Scientist: The target is an antitoxin SocA-like Panacea domain-containing protein from Lactobacillaceae, possibly just one domain of it: MVKYSYNDVADWFLVEGKGKISPKKLQKLVYYAYAWVLTLLNDSSEELNIRLFDDAKFEAWVHGPVLRDLHAEYASYGFENIEEPKEQPEFVEDIQDILEQVWEVYGNYSADQLESMTHQEKPWRNARKDLSPLDSSSTLIDDRDIFNCYIQRVG

The starting design is a 76-residue minibinder: MKRFGKMTIEEQKELFDELFKLFKKVKDPQARKELVEAMKVLAKNIRKGTPNNPADADVMFKYALAKKVIRKEERQ

Structure prediction before any mutation:
Amino acid sequence: MVKYSYNDVADWFLVEGKGKISPKKLQKLVYYAYAWVLTLLNDSSEELNIRLFDDAKFEAWVHGPVLRDLHAEYASYGFENIEEPKEQPEFVEDIQDILEQVWEVYGNYSADQLESMTHQEKPWRNARKDLSPLDSSSTLIDDRDIFNCYIQRVG
Amino acid sequence: MKRFGKMTIEEQKELFDELFKLFKKVKDPQARKELVEAMKVLAKNIRKGTPNNPADADVMFKYALAKKVIRKEERQ
Repeated sequence: MVKYSYNDVADWFLVEGKGKISPKKLQKLVYYAYAWVLTLLNDSSEELNIRLFDDAKFEAWVHGPVLRDLHAEYASYGFENIEEPKEQPEFVEDIQDILEQVWEVYGNYSADQLESMTHQEKPWRNARKDLSPLDSSSTLIDDRDIFNCYIQRVG
Repeated sequence: MKRFGKMTIEEQKELFDELFKLFKKVKDPQARKELVEAMKVLAKNIRKGTPNNPADADVMFKYALAKKVIRKEERQ
């Protein structure tokens, strides 16, 4: 059983993006990769046994879903593109295919467009439902909300 | 080629929807593989023709779901 970290996923997108990925965009791409693996490789929200990674959890920040440690790793870039050399990680076939489709679907959106998309979706909104728009929060986004949100799009 | 190359993008979307519905009903493994291959081509054509339309992105994930189902069956 191959085990992946959130950094493996982040590195994959950094290579795929060829130096044109900002920290905010990276967070959203990693979020959508996590979300679609969770949705496509599990059969029901009651048995979420397959996760792309389990070494970090998405928090519902003002600007959308965020992995805290990934944020800290690239915070010094601000809004600029991350230009670090990376080796592209290898993933098993089912996951590799989903990453490529996530890139094809989401890779051409701006960071702000991706943020806006996550704001319109229940997983982020449910995690923030009793907060004001500018409240900081570390509330975790619920994996069952993620699965239920995206499974509807393929039904 | 250009499979489906003479169809408009809208015609290809309609065909994709019909094939996805049929995929959910058909049980024969060879027929399902043929449906998924057609869906693959249609999904890629539709995506190239509408690269910035979020509503058209769903074909890529519907194809991904169908492909996952076939791979599970082949592992049995």

Where do they meet?

Colleague: Mostly along the binder's third helix. Its F61 sits among target W36, Q101, V102, V105 and Y106, flanked by binder M60 and L65. Its K67, K68, R71, K72 and R75 pair with an acidic patch formed by target D43, E93, D94 and D97. Every structure and outcome here is computed, and none has been checked by experiment.

Scientist: With the starting design as the incumbent, is F61E expected to enhance or reduce affinity?

Colleague: It is expected to reduce it, so the incumbent stays. The ring lies in a largely nonpolar target pocket, and with glutamate the binder has no reliable placement. Burying a charge there is probably costly.

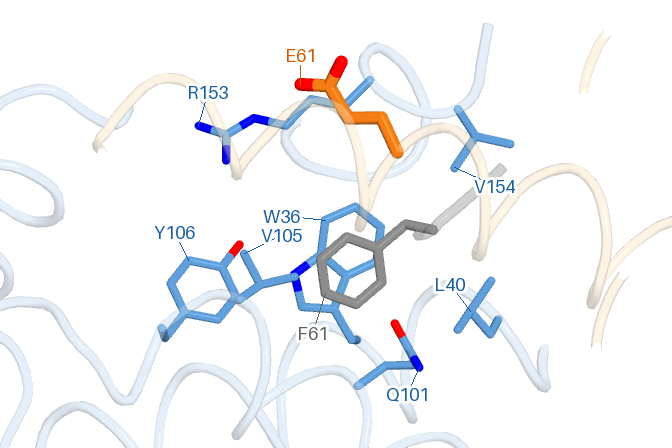
F61E beside target W36, V105 and Y106, with the old side chain gray, the new one orange and target residues blue. Here and below, any dashes link polar atoms that lie close in one sampled model; the discussion ignores those that don't recur across predictions.

Scientist: After F20L+K24Q, does the binder attach better?

Colleague: No, it is predicted to attach less well. In the first helix, F20 rests against target V154, and K24 hydrogen-bonds to the backbone of target G155. The variant's position is uncertain, and neither edit can be blamed alone.

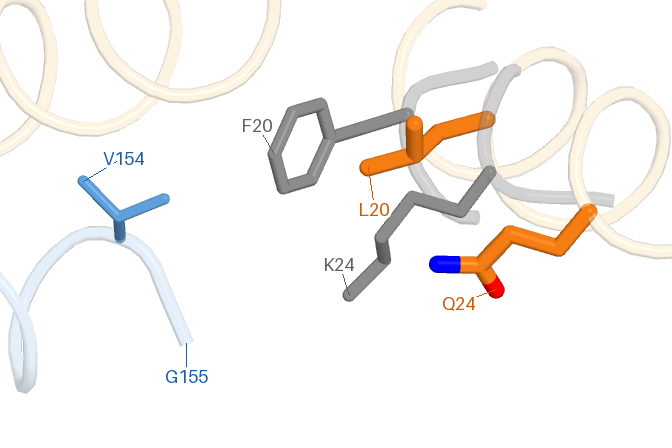
F20L+K24Q beside target V154 and G155.

Scientist: Imagine the incumbent with only N52L changed. How would affinity compare?

Colleague: Predicted affinity is far lower. This loop asparagine only grazes target N108 and Y109, yet the leucine version finds no convincing binding arrangement. The contacts don't explain so large a drop.

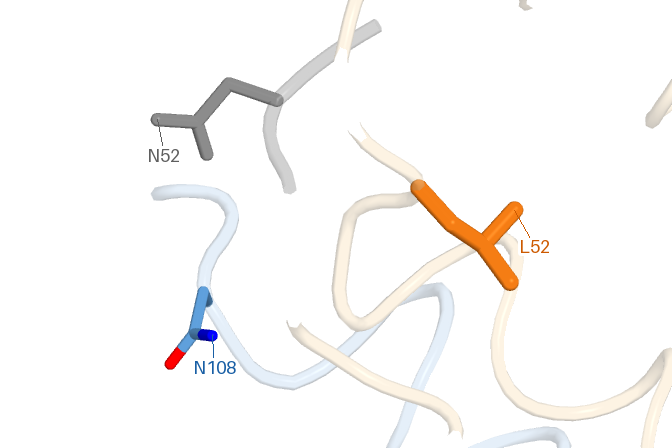
N52L, laid onto the earlier design's pose, near target N108.

Scientist: Say we introduce F20Y+R47V. Gain, loss or no real change?

Colleague: A large predicted gain, making this the incumbent. Y20 replaces packing against target V154 with a hydrogen bond to its backbone. In the second helix, R47 touches target E104 and bonds to the V105 backbone, whereas V47 simply packs against V105. Binder K44 gains a salt bridge to target E104, and binder P54 reaches target M117. Either edit could be responsible.

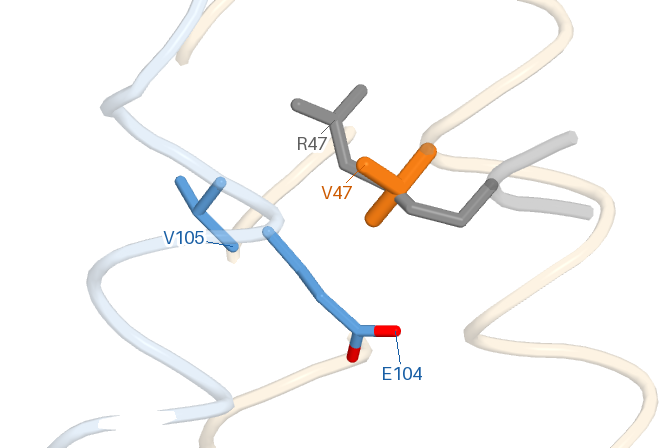
R47V beside target E104 and V105.

Scientist: Should F61M+R71K enhance or reduce affinity?

Colleague: The prediction is a reduction, so both are dropped. M61 keeps target W36, Q101 and V102 but loses V105 and Y106. K71 keeps salt bridges to target E93 and D94 but loses D97. The ring and the broad guanidinium group may each span their patch better.

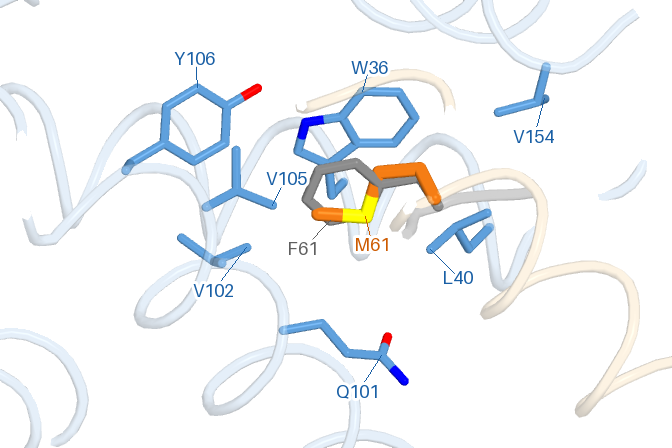
F61M among target W36, Q101, V102, V105 and Y106.

Scientist: Does K44R make the binder hold on better?

Colleague: No, it is modelled to hold about as before, and the incumbent stays. Either side chain carries a positive charge from the second helix to target E104, preserving the salt bridge.

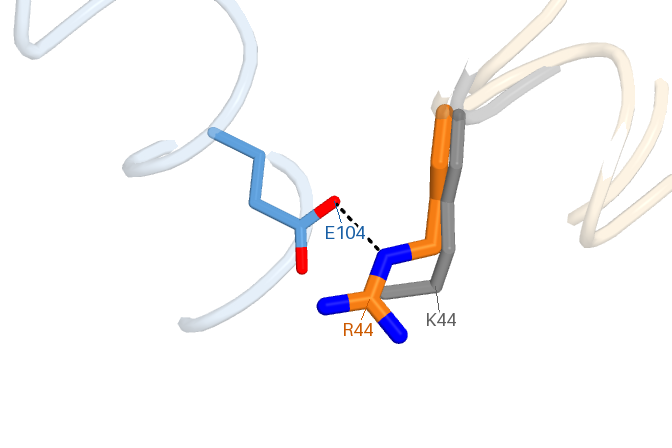
K44R beside target E104.

Scientist: Picture a version differing only by N52L+K72R. How does it compare?

Colleague: Computed affinity is comparable, so neither is kept. L52 turns a light touch on target Y109 and Q113 into packing, with a backbone hydrogen bond to Y109. R72 firms up a marginal contact with target D43 into a salt bridge. Binder P54 and A57 lose packing, perhaps offsetting this.

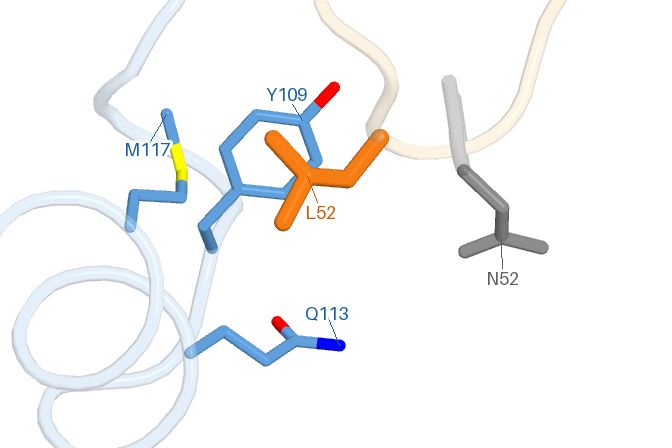
N52L near target Y109, Q113 and M117.

Scientist: Suppose the next round brings K44R+N53D+L65Y. Gain, loss or neither?

Colleague: A predicted gain, and all three enter the incumbent. R44 retains target E104, and Y65 covers target L40 and V154 as leucine does. Loop residue 53 goes from brushing target Y109 to a backbone hydrogen bond with it. Binder P54 gains another to target R153, though some packing nearby is lost. The loop may sit better, but this round isolates no edit.

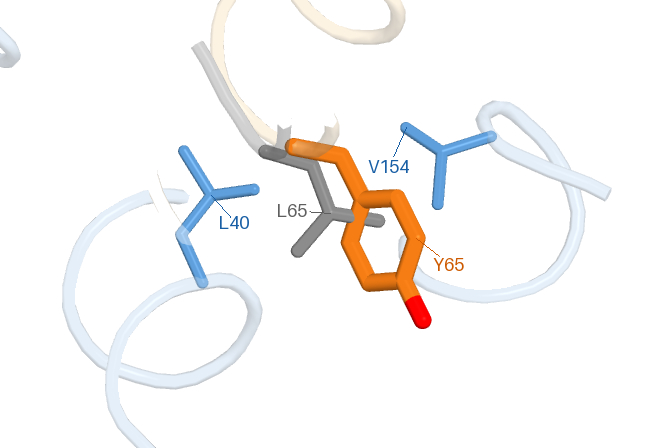
L65Y beside target L40 and V154.

Scientist: Is R44K+K62L+Y63E likely to raise or lower affinity?

Colleague: It is expected to lower it sharply. In the incumbent, R44 pairs with target E104, K62 leans on target V154, and Y63 skims target Q101. The variant cannot be placed reliably. Since lysine and arginine look interchangeable at 44, suspicion falls on the third-helix edits.

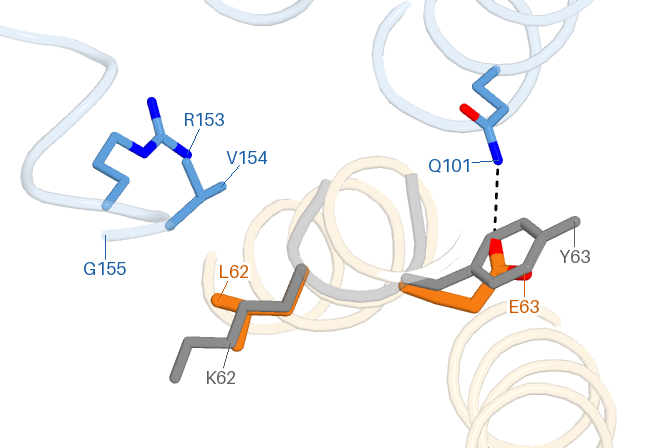
K62L+Y63E near target Q101, R153 and V154.

Scientist: Does N52L alone help this incumbent attach?

Colleague: No, predicted attachment is about as before, so asparagine stays. Leucine keeps target Y109 and adds N108, while binder K24 loses its bond to target G155. The same edit is very damaging in the starting design, so its effect apparently depends on the surrounding sequence.

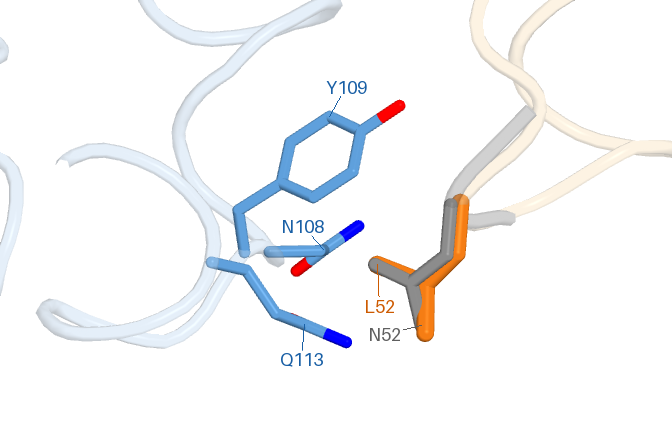
N52L near target N108, Y109 and Q113.

Scientist: Imagine D53S+K62D as the only difference. Where does affinity land?

Colleague: Far lower, by prediction. D53's backbone bond to target Y109 and K62's packing on target V154 give way to an uncertain complex. Both rounds replacing K62 fare badly, hinting that its long, positive side chain matters, though neither changes it alone.

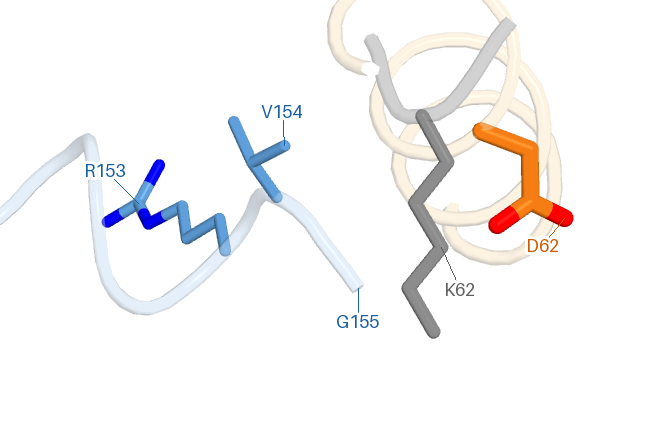
K62D near target R153, V154 and G155.

Scientist: Say we build in A64L+K67R+R71F. Gain, loss or little change?

Colleague: A computed loss. L64 reaches target W36, L40 and Q101, where alanine makes little contact, and R67 keeps the bridge to target D97. But F71 has no lasting contact, giving up arginine's bridges to target E93, D94 and D97, and binder R44 loses target E104. The added packing seemingly cannot repay those charge pairs.

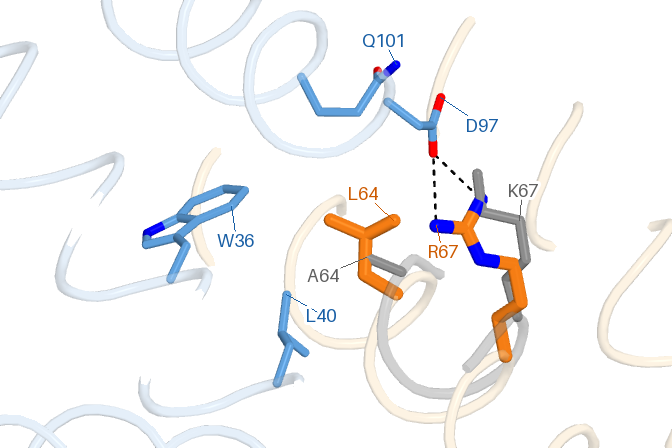
A64L+K67R near target W36, L40, D97 and Q101.

Scientist: Would F61L+Y65H be affinity-enhancing or affinity-reducing?

Colleague: It is expected to be neither, and the incumbent stands. L61 keeps target W36 and L40 and adds R153, but leaves Q101, V102, V105 and Y106. H65 keeps only target V154. New packing by binder R44, D58 and M60 may compensate, so a ring at 61 is not indispensable.

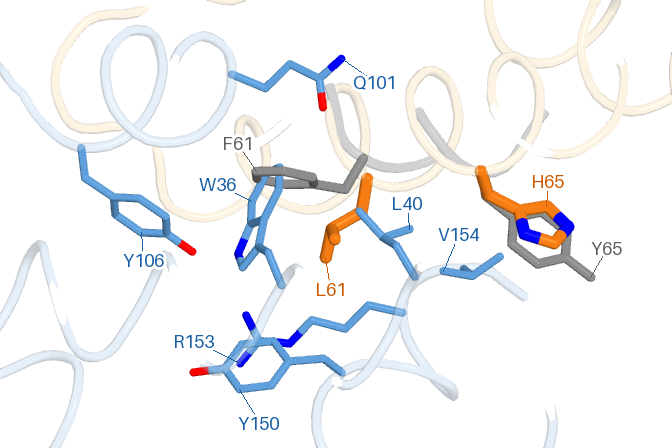
F61L+Y65H near target W36, L40, R153 and V154.

Scientist: With F61L+Y63W+A64K, is attachment better?

Colleague: No, it is predicted to be weaker. L61 shifts as in the previous round. W63 and K64 turn faint contacts with target Q101 into packing, and K64 also hydrogen-bonds to it. K64 meets target L40 while binder Y65 loses it. Lysine may suit that nonpolar spot poorly, but the cause isn't isolated.

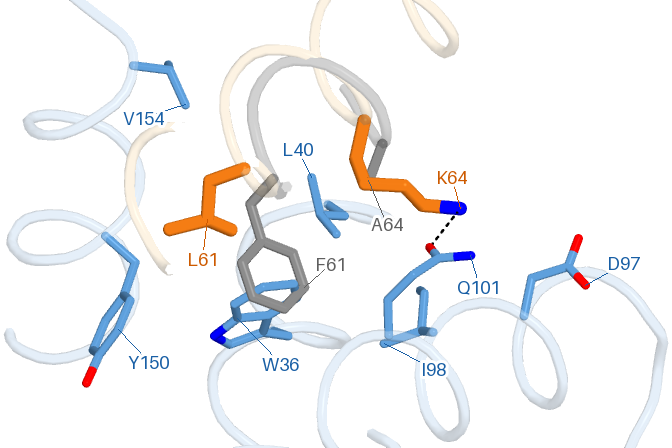
F61L+A64K near target W36, L40 and Q101.

Scientist: Consider a version with N52E+A57K+K68Y. How would its affinity compare?

Colleague: Roughly unchanged in the prediction, so it isn't adopted. E52 loosens from target Y109, while K57 reaches further than alanine to engage target V105 and Y109. Y68 trades lysine's bridge to target D43 and bond to the L40 backbone for wider packing on L41, D94 and I98 and a bond to the D94 backbone. The exchanges appear to cancel.

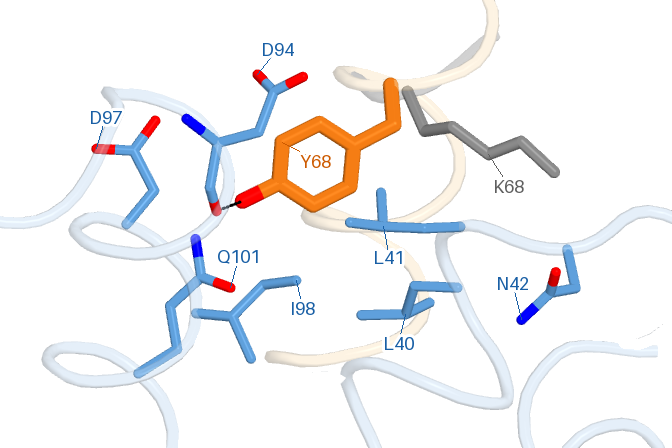
K68Y near target L40, L41, D94 and I98.

Scientist: Suppose we make K24Q+D56P+M60A. Gain, loss or no difference?

Colleague: A large predicted loss. Q24 gives up the hydrogen bond to target G155. A60 keeps target V105 but lacks methionine's reach to Q101 and E104. Binder position 56 hardly meets the target either way, though proline could distort the third helix. Any of these may contribute.

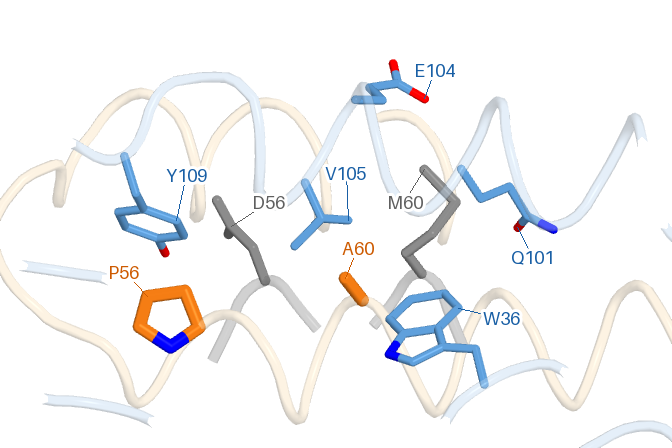
D56P+M60A near target Q101, E104, V105 and Y109.

Scientist: Is K72R expected to strengthen or weaken binding?

Colleague: It is expected to do neither, so lysine stays. Both residues form a salt bridge from late in the third helix to target D43, suggesting that either positive group serves.

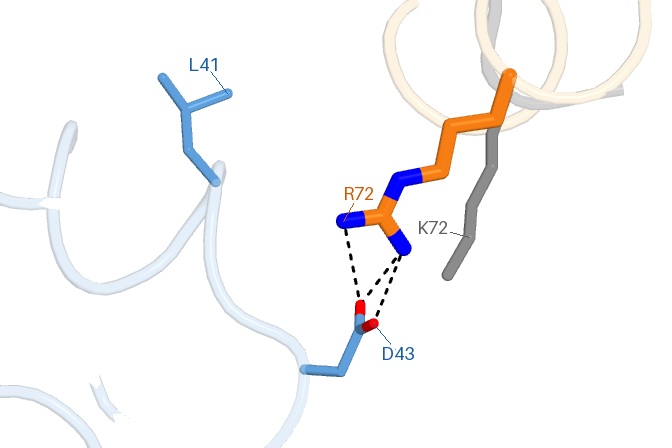
K72R beside target L41 and D43.

Scientist: After K67V, does the binder attach better than before?

Colleague: Yes, it is predicted to attach better, and this becomes the incumbent. Lysine's bridge to target D97 disappears, and valine makes no persistent target contact. Binder D58 regains packing on target R153, while binder F61 loses target L40. These contacts don't readily explain the improvement.

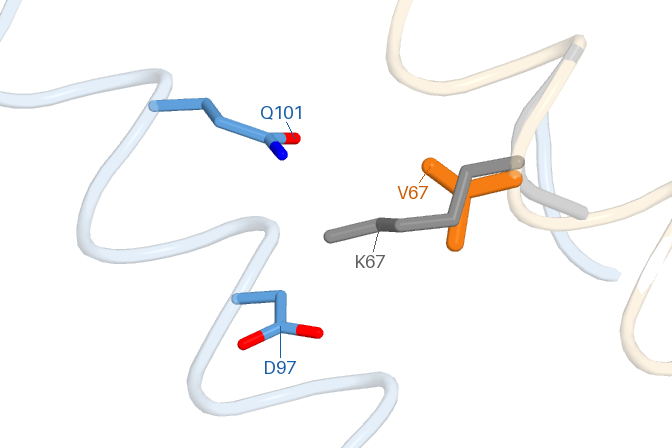
K67V near target D97 and Q101.

Scientist: Which design is best overall?

Colleague: The one carrying F20Y+K44R+R47V+N53D+L65Y+K67V. It has a confidently modelled interface and is predicted to bind far better than the start: MKRFGKMTIEEQKELFDELYKLFKKVKDPQARKELVEAMKVLARNIVKGTPNDPADADVMFKYAYAVKVIRKEERQ

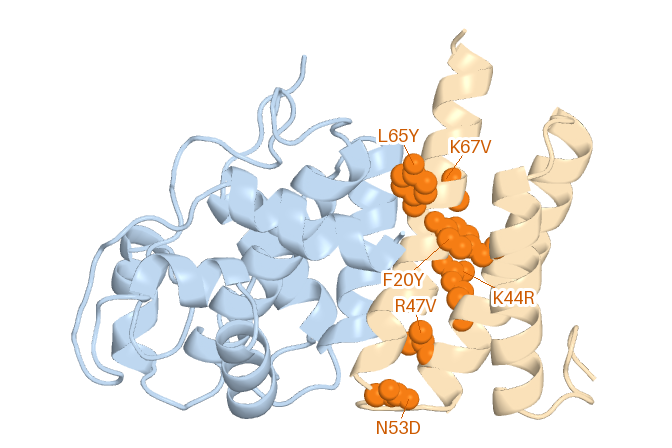
The whole final complex, with the target pale blue, the binder pale orange and side chains that differ from the start as orange spheres.

Scientist: So what does this target want from a binder?

Colleague: The predictions favor a bulky, largely nonpolar center on the third helix, with M60, F61 and Y65 covering target W36, L40, V105 and V154. Leucine at 61 is tolerated alongside H65. Around that center, they favor hydrogen bonds from binder Y20 and K24 to the target's terminal backbone, and from the backbone of binder D53 and P54 to target Y109 and R153. Binder D58 also pairs with R153, and valine at 47 accompanies Y20 in the largest gain.

They also favor positive side chains at binder 44, facing target E104, and at 71, 72 and 75, facing the acidic patch. Not every salt bridge helps, since binder 67 does better as valine and 68 can accept tyrosine. They argue against glutamate at 61 and, less certainly because those edits come in groups, against replacing K24, K62 or R71, enlarging A64, shrinking M60 or putting proline at 56.